Target: bacterial flavodoxin, MTKSLVIYFSMTNNTKKVAEMIAQELGADTYRIQAKQPYTSEDLNWHNNNSRANREQEDNNSRPEFAGQLPDLTKYDRILIGHPTWWGIPPRIINTVIEKLDLGEKEVATFSTSGGSTYDQAQKVMNELIGSDVKPGRVLSSKKDVENWLRDIDFK

Starting nanobody binder, numbered sequentially rather than by an antibody scheme: QVQLVESGGGLVQAGGSLRLSCAASRSDVSIAGMGWYRQAPGKQRELVADIFEGDIINYADSVKGRFTIARDNAKNTAYLQMNSLKPEDTAVYYCNAGIVGFPGKQLWGQGTQVTVSS

Computed backbone of the complex, before any changes:
């Protein structure tokens, strides 16, 4: 029996909702990433060039810290990583987490929620962080999107 | 170049509703955020509402509960539903947008007048 874990970051619960849909479809566990320093409304002000989120996304080397400990992956065969989209790519906290995960030989898929961006730029970031054998990612919003995506990547 | 085209302004009585639209002129650019500012005569331009990547939505305190921002990504269009309009909402409303790849750079529309009469 294939065991799956959905690791995700979510600020407004949009990504959380999709992560829960995926977990229901796969019988998967979930793990929510928490920023060590919580983001404030001003940190997320996209109109301010100097806001924390804009500065982090501009800096490819930015690695915001997460709170707590990452889960033990040894019992899982598949890892799914979910995130919102900030300027077309994952929040940099996703970079921090992926670099500390022991993904080994597990199957990895990534997904996002977005109101305006395709997954193309996020896919490039994930390929650099994880490798070229990561499954094709997708922007998801509905149960139908989830069902179609899981089928297309042979996870269901 | 990308242009923003606003529509839906006009004259309305207090308590009424209007729906503003803002469309980007090109479908081949990715828009990360869209929003609305307004400027009344003699006042500074202020944020009314915006939506960033479909995840982060902000409203000015003066419009919370009355205005709703939404976005149609297939059309690269943002909508501002304005209900329970007050004379204090009278202003020129400007659409703005941020393009993926250019964080912090904002495009502006030419504005549309909203006038709320008592």
């Amino acid at each position: 029996m294939t065991k799956s874990l959905v690791i995700y970051f979510s600020m407004t619960n949009n990504t959380k909702k999709v992560a829960e849909m995926i977990a229901q479809e796969l019988g998967a566990d979930t793990y929510r990433i928490q920023a060590k320093q919580p983001y404030t409304s001003e940190d997320l002000n996209w109109h301010n060039n100097n806001s924390r989120a804009n500065r982090e996304q501009e800096d490819n080397n930015s690695r915001p810290e997460f709170a707590g400990q990452l889960p033990d992956l040894t019992k899982y065969d598949r890892i799914l990583i979910g995130h919102p989209t900030w300027w077309g790519i994952p929040p940099r906290i996703i970079n921090t987490v992926i670099e500390k995960l022991d993904l080994g030989e597990k199957e990895v898929a990534t997904f996002s929620t977005s109101g305006g961006s395709t997954y193309d730029q996020a896919q490039k970031v994930m390929n650099e962080l994880i490798g070229s054998d990561v499954k094709p990612g997708r922007v998801l919003s509905s149960k139908k999107d989830v069902e179609n995506w899981l089928r297309d990547i042979d996870f269901k | 170049q990308v242009q923003l085209v606003e529509s839906g302004g006009g004259l309305v009585q207090a308590g009424g509703s209007l729906r503003l639209s803002c469309a980007a002129s090109r479908s081949d650019v990715s828009i990360a955020g869209m929003g609305w500012y307004r400027q009344a005569p003699g006042k500074q331009r202020e944020l009314v509402a915006d939506i960033f990547e479909g995840d982060i939505i902000n409203y000015a305190d003066s419009v919370k509960g009355r205005f709703t921002i939404a976005r149609d990504n297939a059309k690269n269009t943002a909508y501002l539903q304005m209900n329970s309009l007050k004379p204090e909402d009278t202003a020129v409303y400007y659409c703005n947008a941020g393009i993926v790849g250019f964080p912090g750079k904002q495009l502006w529309g030419q504005g549309t007048q909203v006038t709320v009469s008592s």

All structures and binding effects described here are computed, not measured.

## Candidate 1

Q: Binder E53 packs on target T85 and hydrogen-bonds to W87, G88, S114, G115 and S117. Binder Q106 bonds to target H47. With E53→K and Q106→L, would predicted binding get stronger?

A: No, it would weaken sharply, and no reliable pose emerges. Lysine cannot accept hydrogen bonds as glutamate does, and leucine's side chain forms none, so either could be responsible.

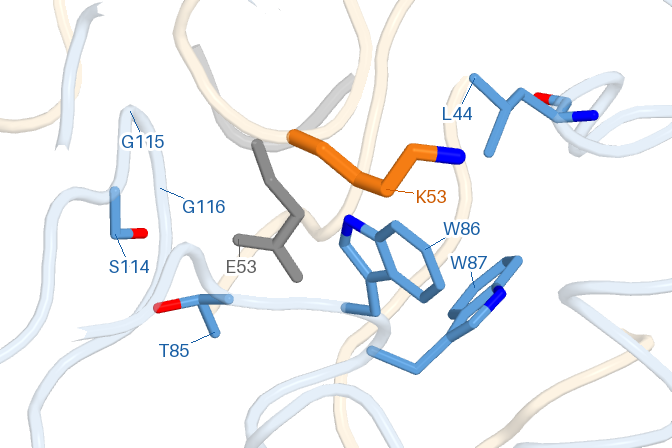
E53→K on the earlier pose near target T85, W87 and S114, with old side chains gray, new ones orange and target residues blue. The close-ups each come from a single predicted structure, whose polar contacts are dashed; a bond that most other predictions lack is treated as absent in the text.

## Candidate 2

Q: Binder I31 grazes target G116, and binder G33 grazes target W46. Do I31→N and G33→A make the binder less sticky in the model?

A: Yes, less sticky. A33 now rests against W46 and N31 still grazes G116, so the contacts do not explain the decline.

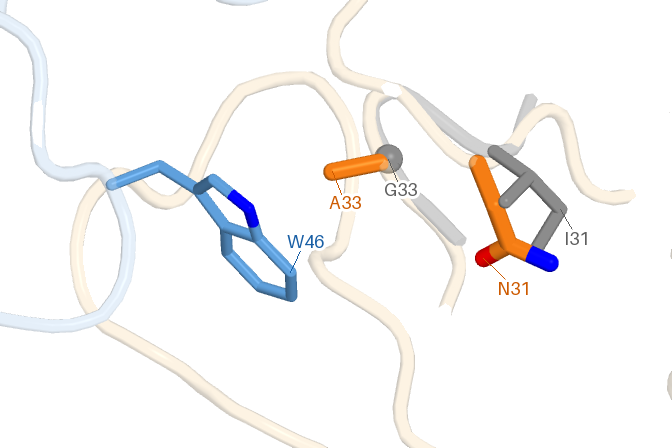
I31→N and G33→A with target W46.

## Candidate 3

Q: Binder F52 lies against target W46, W86 and W87, beside E53 and its hydrogen bonds. Is F52→Y with E53→M a predicted upgrade or downgrade?

A: A downgrade, with no dependable pose. Methionine lacks the carboxylate, and tyrosine's hydroxyl may fit poorly among the tryptophans.

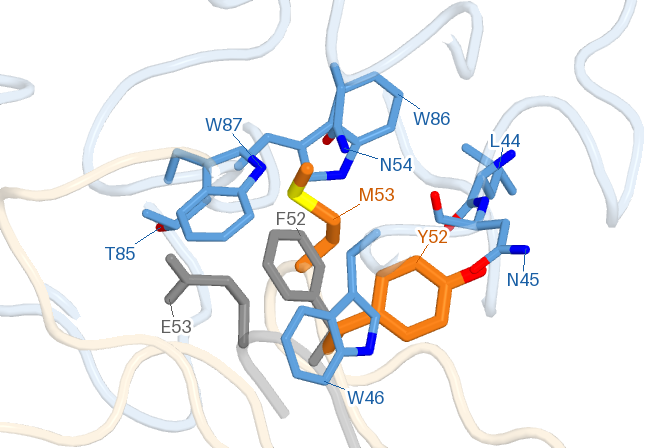
F52→Y and E53→M on the earlier pose near target W46, W86 and W87.

## Candidate 4

Q: Binder G33 skims target W46, while binder P103 packs against target E58 and W87. Would G33→D and P103→Y tighten or loosen the modelled grip?

A: Loosen it greatly, leaving the pose uncertain. A charge beside W46 may be costly, as may losing proline's rigidity in CDR3.

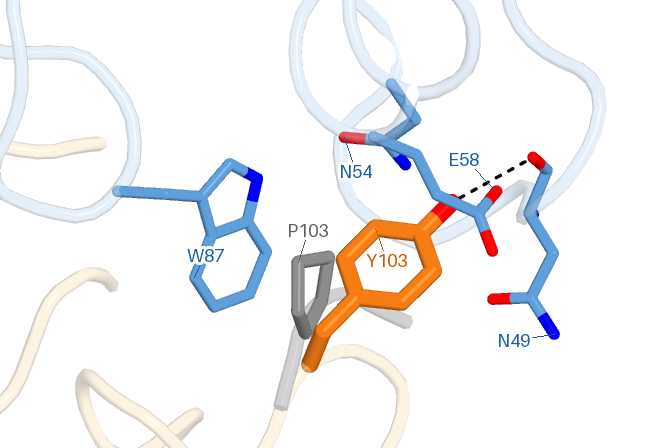
P103→Y near target N49, N54, E58 and W87.

## Candidate 5

Q: Binder I56 contacts target L44, and binder G33 lies just within reach of target W46. What is the expected effect of G33→D and I56→K?

A: Much weaker binding is expected, and the model settles on no pose. Both mutations put charges beside hydrophobic residues. G33→D recurs in a large decline, though never alone.

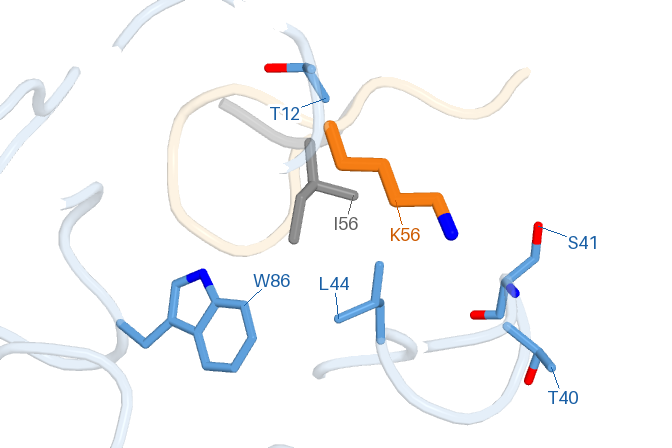
I56→K on the earlier pose near target T12, L44 and W86.

## Candidate 6

Q: Binder S30 brushes target G116, and binder D50 hydrogen-bonds to target W46 and H47. Would S30→V and D50→Q strengthen predicted binding?

A: No, they would weaken it. V30 packs on target G116 and S117, but Q50 trades the H47 bond for one to target N45, and binder E53 loses its bond to target G88. The shorter aspartate may suit H47 better.

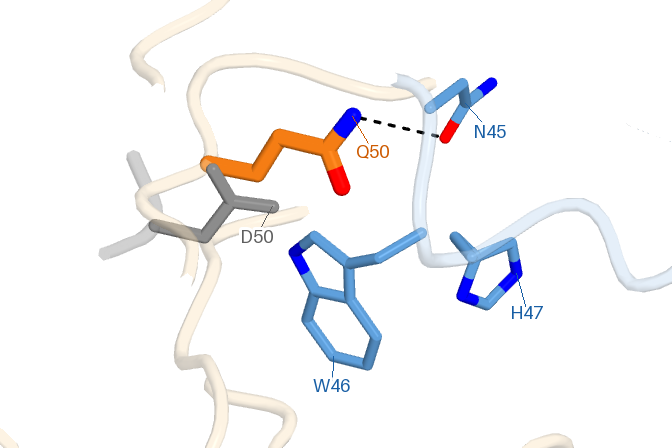
D50→Q with target N45, W46 and H47.

## Candidate 7

Q: Binder E53 bonds to target W87, G88, S114, G115 and S117. Binder G104 only brushes target W46, N49 and W87. Do E53→H and G104→R reduce predicted stickiness?

A: Yes, they do. R104 forms a salt bridge with target E58 and H53 packs among the tryptophans, but the bonds to G88, G115 and S117 vanish, and binder D50 releases W46. The new contacts apparently cannot repay those losses.

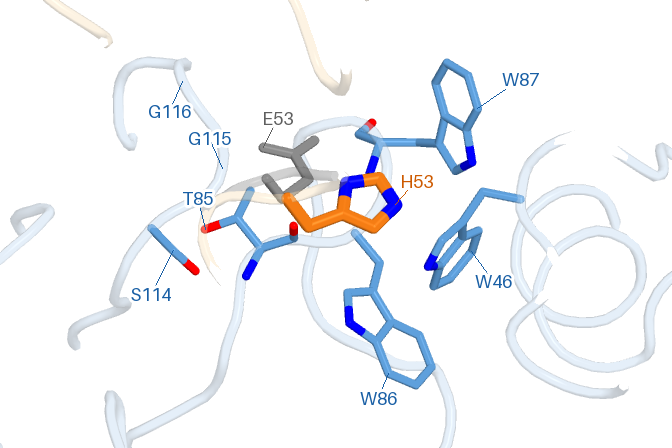
E53→H with target W46, T85, W86, W87 and S114.

## Candidate 8

Q: Binder N96 hydrogen-bonds to target H47, and binder V100 rests on target W87. For predicted binding, is N96→I with V100→A an upgrade or a downgrade?

A: An upgrade, and the new baseline. I96 packs against target W46 and H47, while binder L47 and D50 also pack on H47. A100 makes only light contact, but binder G101 gains a backbone bond to W87. Covering the aromatic rings plausibly outweighs the lost H47 bond and lost backbone bonds to target T12 and N14.

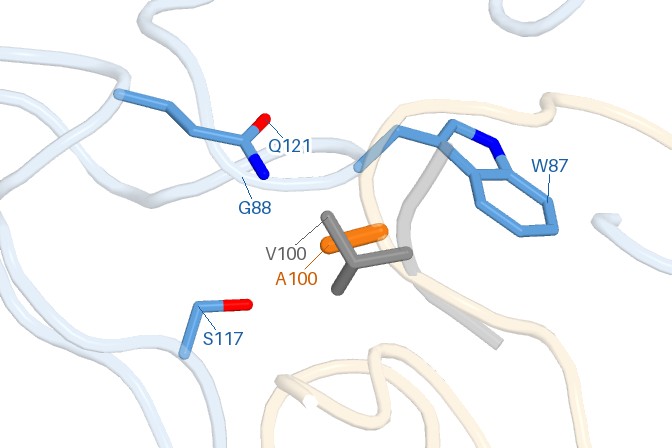
V100→A near target W87, G88, S117 and Q121.

## Candidate 9

Q: Binder G101 now bonds backbone to backbone with target W87, and binder G104 grazes target W46, N49, N54 and W87. Would G101→L and G104→L tighten or loosen the predicted grip?

A: Tighten it, so both join the baseline. L104 packs on N54 and W87, and its backbone bonds to target E58. L101 has no steady contact, and binder P103 loses its packing, while binder A100 and F102 gain some. Leucine may fill space that glycine left empty, or replacing the glycines may stiffen the loop.

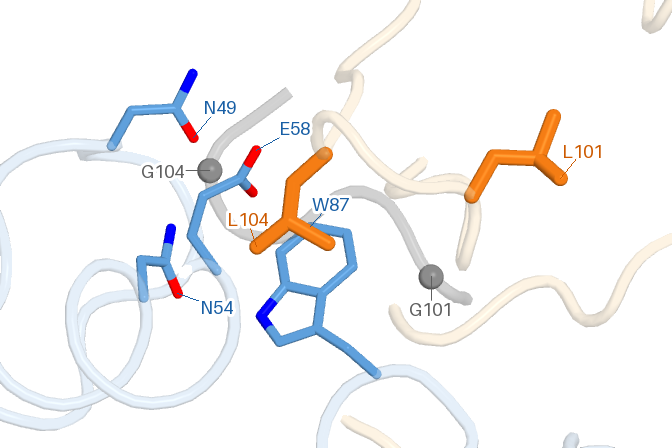
G101→L and G104→L near target N54, E58 and W87, with the old binder laid onto the new pose.

## Candidate 10

Q: Binder G54 lightly touches target N14 and G115, and binder I99 grazes target W87. How are G54→S and I99→Y expected to affect binding?

A: They are expected to diminish it. S54 gains a backbone bond to N14 and Y99 adds no packing. The binder's Y37 and E53 lose bonds to target H47 and G88, respectively, suggesting a less exact fit.

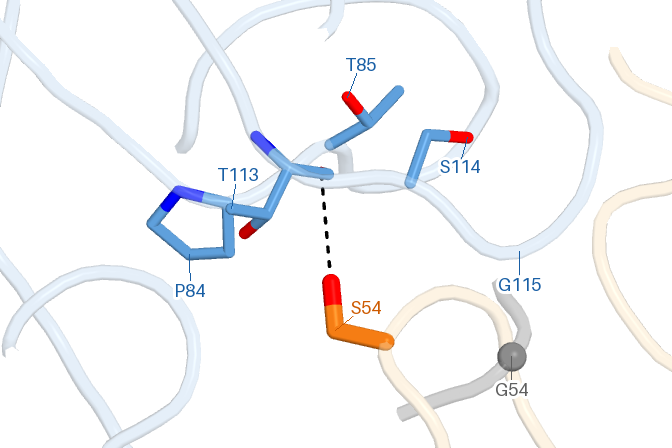
G54→S near target P84, T85, S114 and G115.

## Candidate 11

Q: Binder F52 contacts target W46, W86 and W87, and binder D55 hydrogen-bonds to target T12 and N14. With F52→I and D55→N, would modelled binding get stronger?

A: No, it would get much weaker. I52 reaches target L44 and W46 but neither W86 nor W87, and N55 keeps neither bond. The broad ring, the carboxylate or both seem to matter.

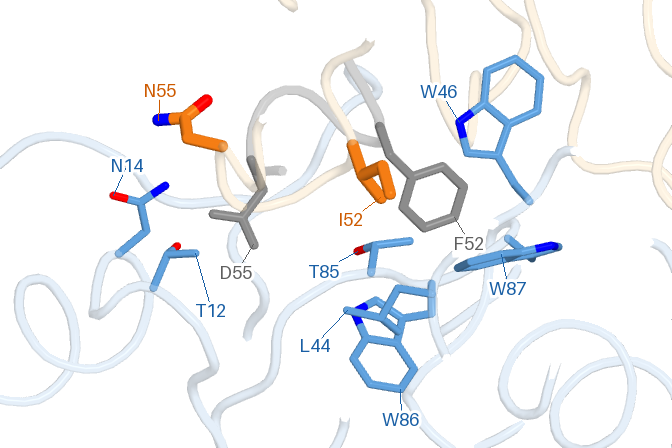
F52→I and D55→N with target T12, N14, W46, W86 and W87.

## Candidate 12

Q: Binder A100 packs on target W87 and bonds through its backbone to target Q121. Binder P103 now just grazes target E58. Are A100→G and P103→E predicted to make the binder less sticky?

A: Yes, far less. G100 only skims W87, and E103 finds no stable partner. The loop may become floppier, and E58 may repel the new acid.

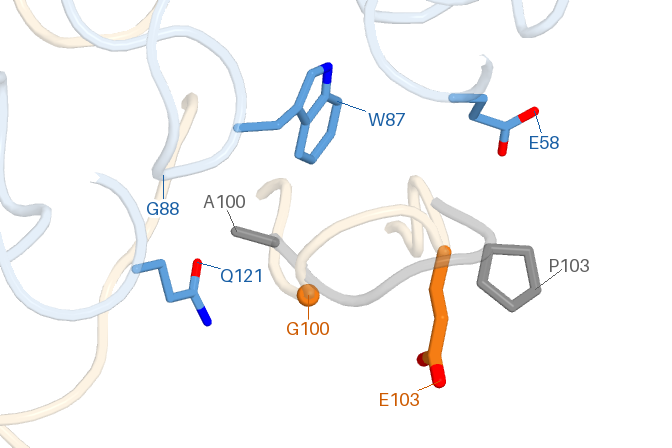
A100→G and P103→E near target E58, W87 and Q121.

## Candidate 13

Q: Binder S30 sits against target S117, and binder P103 brushes target E58. Does the model rate S30→N with P103→R an upgrade or a downgrade?

A: A downgrade. R103 gains a salt bridge to E58 and packs on target W87, but N30 makes only glancing contacts, and binder F102 leaves target I89. As in candidate 7, pairing with E58 does not guarantee a gain.

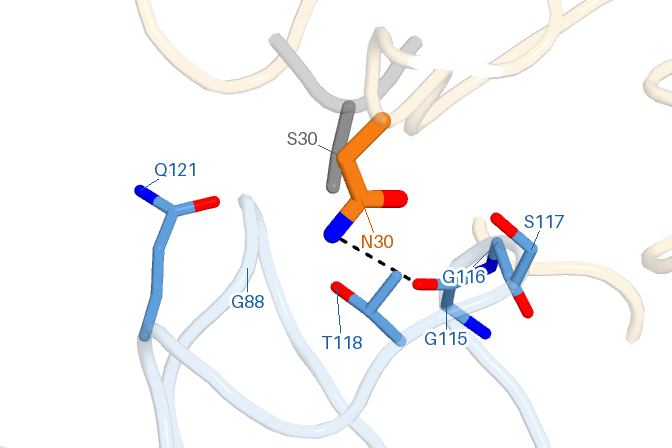
S30→N near target G116, S117, T118 and Q121.

## Candidate 14

Q: Binder A32 packs on target W87. Binder L104 packs on target N54 and W87 and bonds to the target's E58 through its backbone. Would A32→G and L104→Y tighten or loosen the computed grip?

A: Loosen it. Y104 adds contacts with target N49 and E58, but G32 scarcely reaches W87, and binder E53 loses its bonds to target S114 and S117. The missing methyl or the bulkier ring may unsettle the fit.

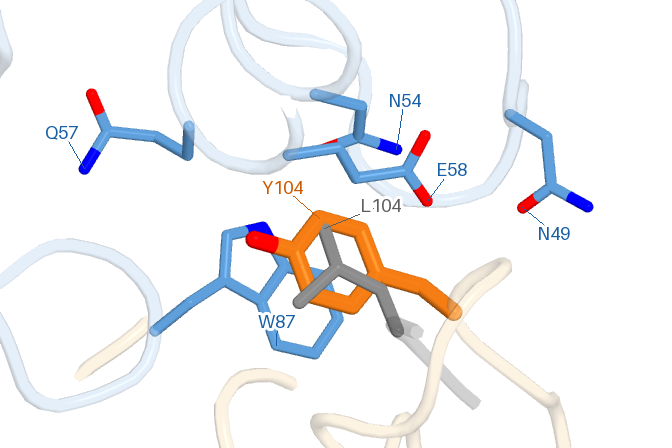
L104→Y with target N49, N54, E58 and W87.

## Candidate 15

Q: Binder E53 bonds to target W87, G88, S114, G115 and S117, while binder P103 skims target E58. What effect is expected from E53→Y and P103→Y?

A: A large drop in predicted binding. The pose shifts, and Y53 lies among target L44, W46, W86 and W87, abandoning the S114–S117 loop. Y103 still only skims E58. Aromatic packing seems a poor substitute for glutamate's bonds.

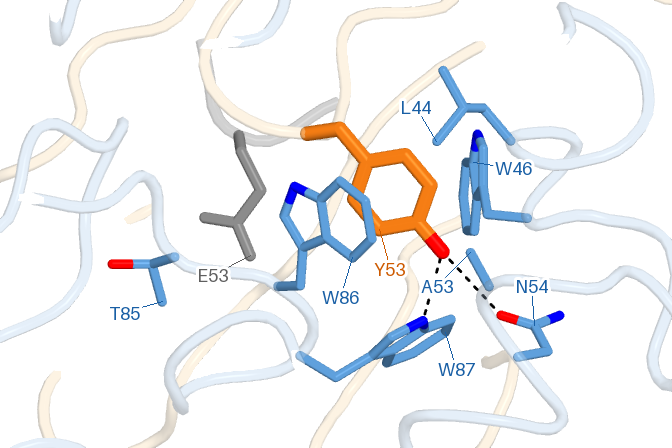
E53→Y near target L44, W46, W86 and W87, with the old binder laid onto the new pose.

## Candidate 16

Q: Binder S30 rests on target S117, and binder F102 on target E58 and I89. Would S30→K and F102→H strengthen predicted binding?

A: Yes, and this becomes the baseline. K30 hydrogen-bonds to target T118, forms a salt bridge with D120 and packs on Q121. H102 merely brushes target W87, but binder L101 gains a backbone bond to it, while binder E53 loses its bond to target S114. Lysine's reach and charge, which valine and asparagine lack, probably help, though its effect is not isolated.

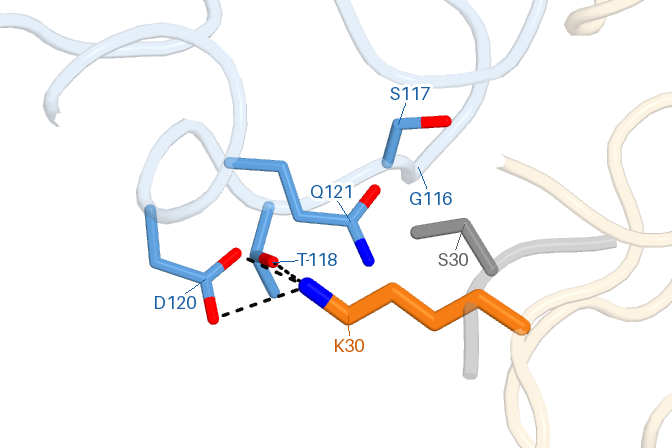
S30→K with target T118, D120 and Q121.

## Candidate 17

Q: Binder F52 nestles against target W46, W86 and W87, and binder G54 now has no steady contact. Do F52→I and G54→S lower modelled stickiness?

A: Yes, greatly, and no trustworthy pose results. Both mutations appeared in earlier declines. Isoleucine probably covers the tryptophans poorly, and the loop may need glycine's flexibility.

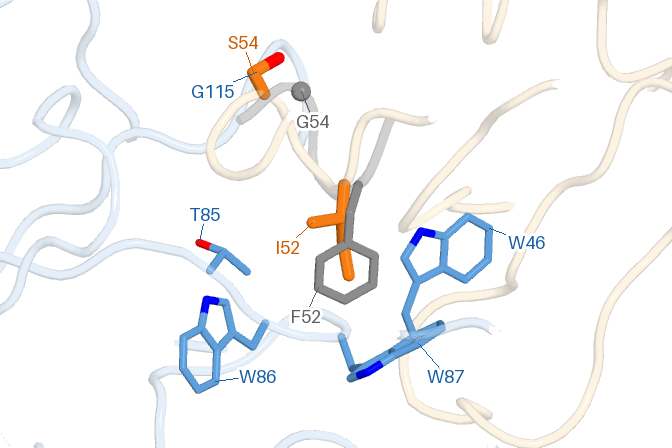
F52→I and G54→S near target W46, W86, W87 and G115.

## Candidate 18

Q: Binder E53 bonds to the backbones of target W87, G88 and G115. Binder P103 now packs on target N54, Q57, E58 and W87. Is E53→Q with P103→R a predicted upgrade or downgrade?

A: A large downgrade, without a reliable pose. Glutamine keeps glutamate's shape, hinting that charge matters, but losing the well-packed proline could also explain it.

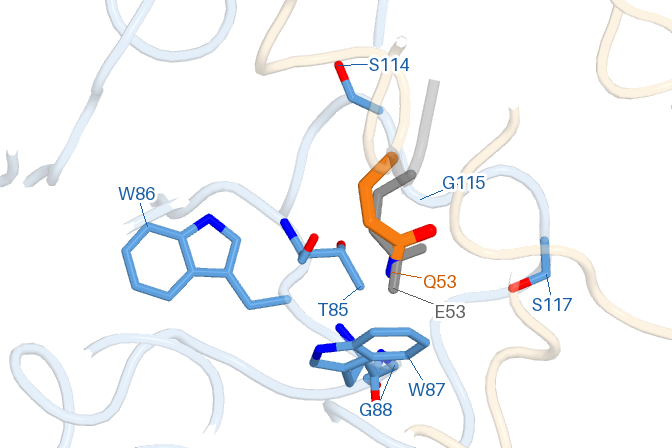
E53→Q near target T85, W87, G88 and G115.

## What the target favors

The best design is candidate 16, which carries S30→K, N96→I, V100→A, G101→L, F102→H and G104→L. It has a confidently modelled interface and is predicted to bind far better than the start.

Its sequence: QVQLVESGGGLVQAGGSLRLSCAASRSDVKIAGMGWYRQAPGKQRELVADIFEGDIINYADSVKGRFTIARDNAKNTAYLQMNSLKPEDTAVYYCIAGIALHPLKQLWGQGTQVTVSS

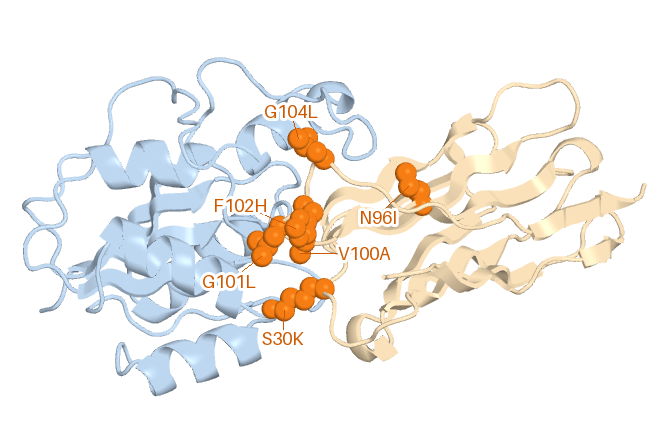
The final complex, with the target pale blue, the binder pale orange and side chains that differ from the start as orange spheres.

Mutations always come in pairs here, so each preference is an inference. The predictions favor covering the target's W46, H47, W86 and W87 with nonpolar side chains: an aromatic ring at binder 52, alanine at 32 and isoleucine at 96. They also favor keeping the binder's acids, with E53 bonding to the backbone of target W87 and G88, D50 to target W46 and H47, and D55 to target T12 and N14. At the edges, they favor a long, positive side chain at binder 30 for target D120, and proline at 103 with leucine at 104 near target E58.

They disfavor replacing binder E53, F52 or P103, enlarging binder G33 or G54, and placing new charges beside target L44 or W46. Extra contacts, even salt bridges, appear not to pay when established ones are lost.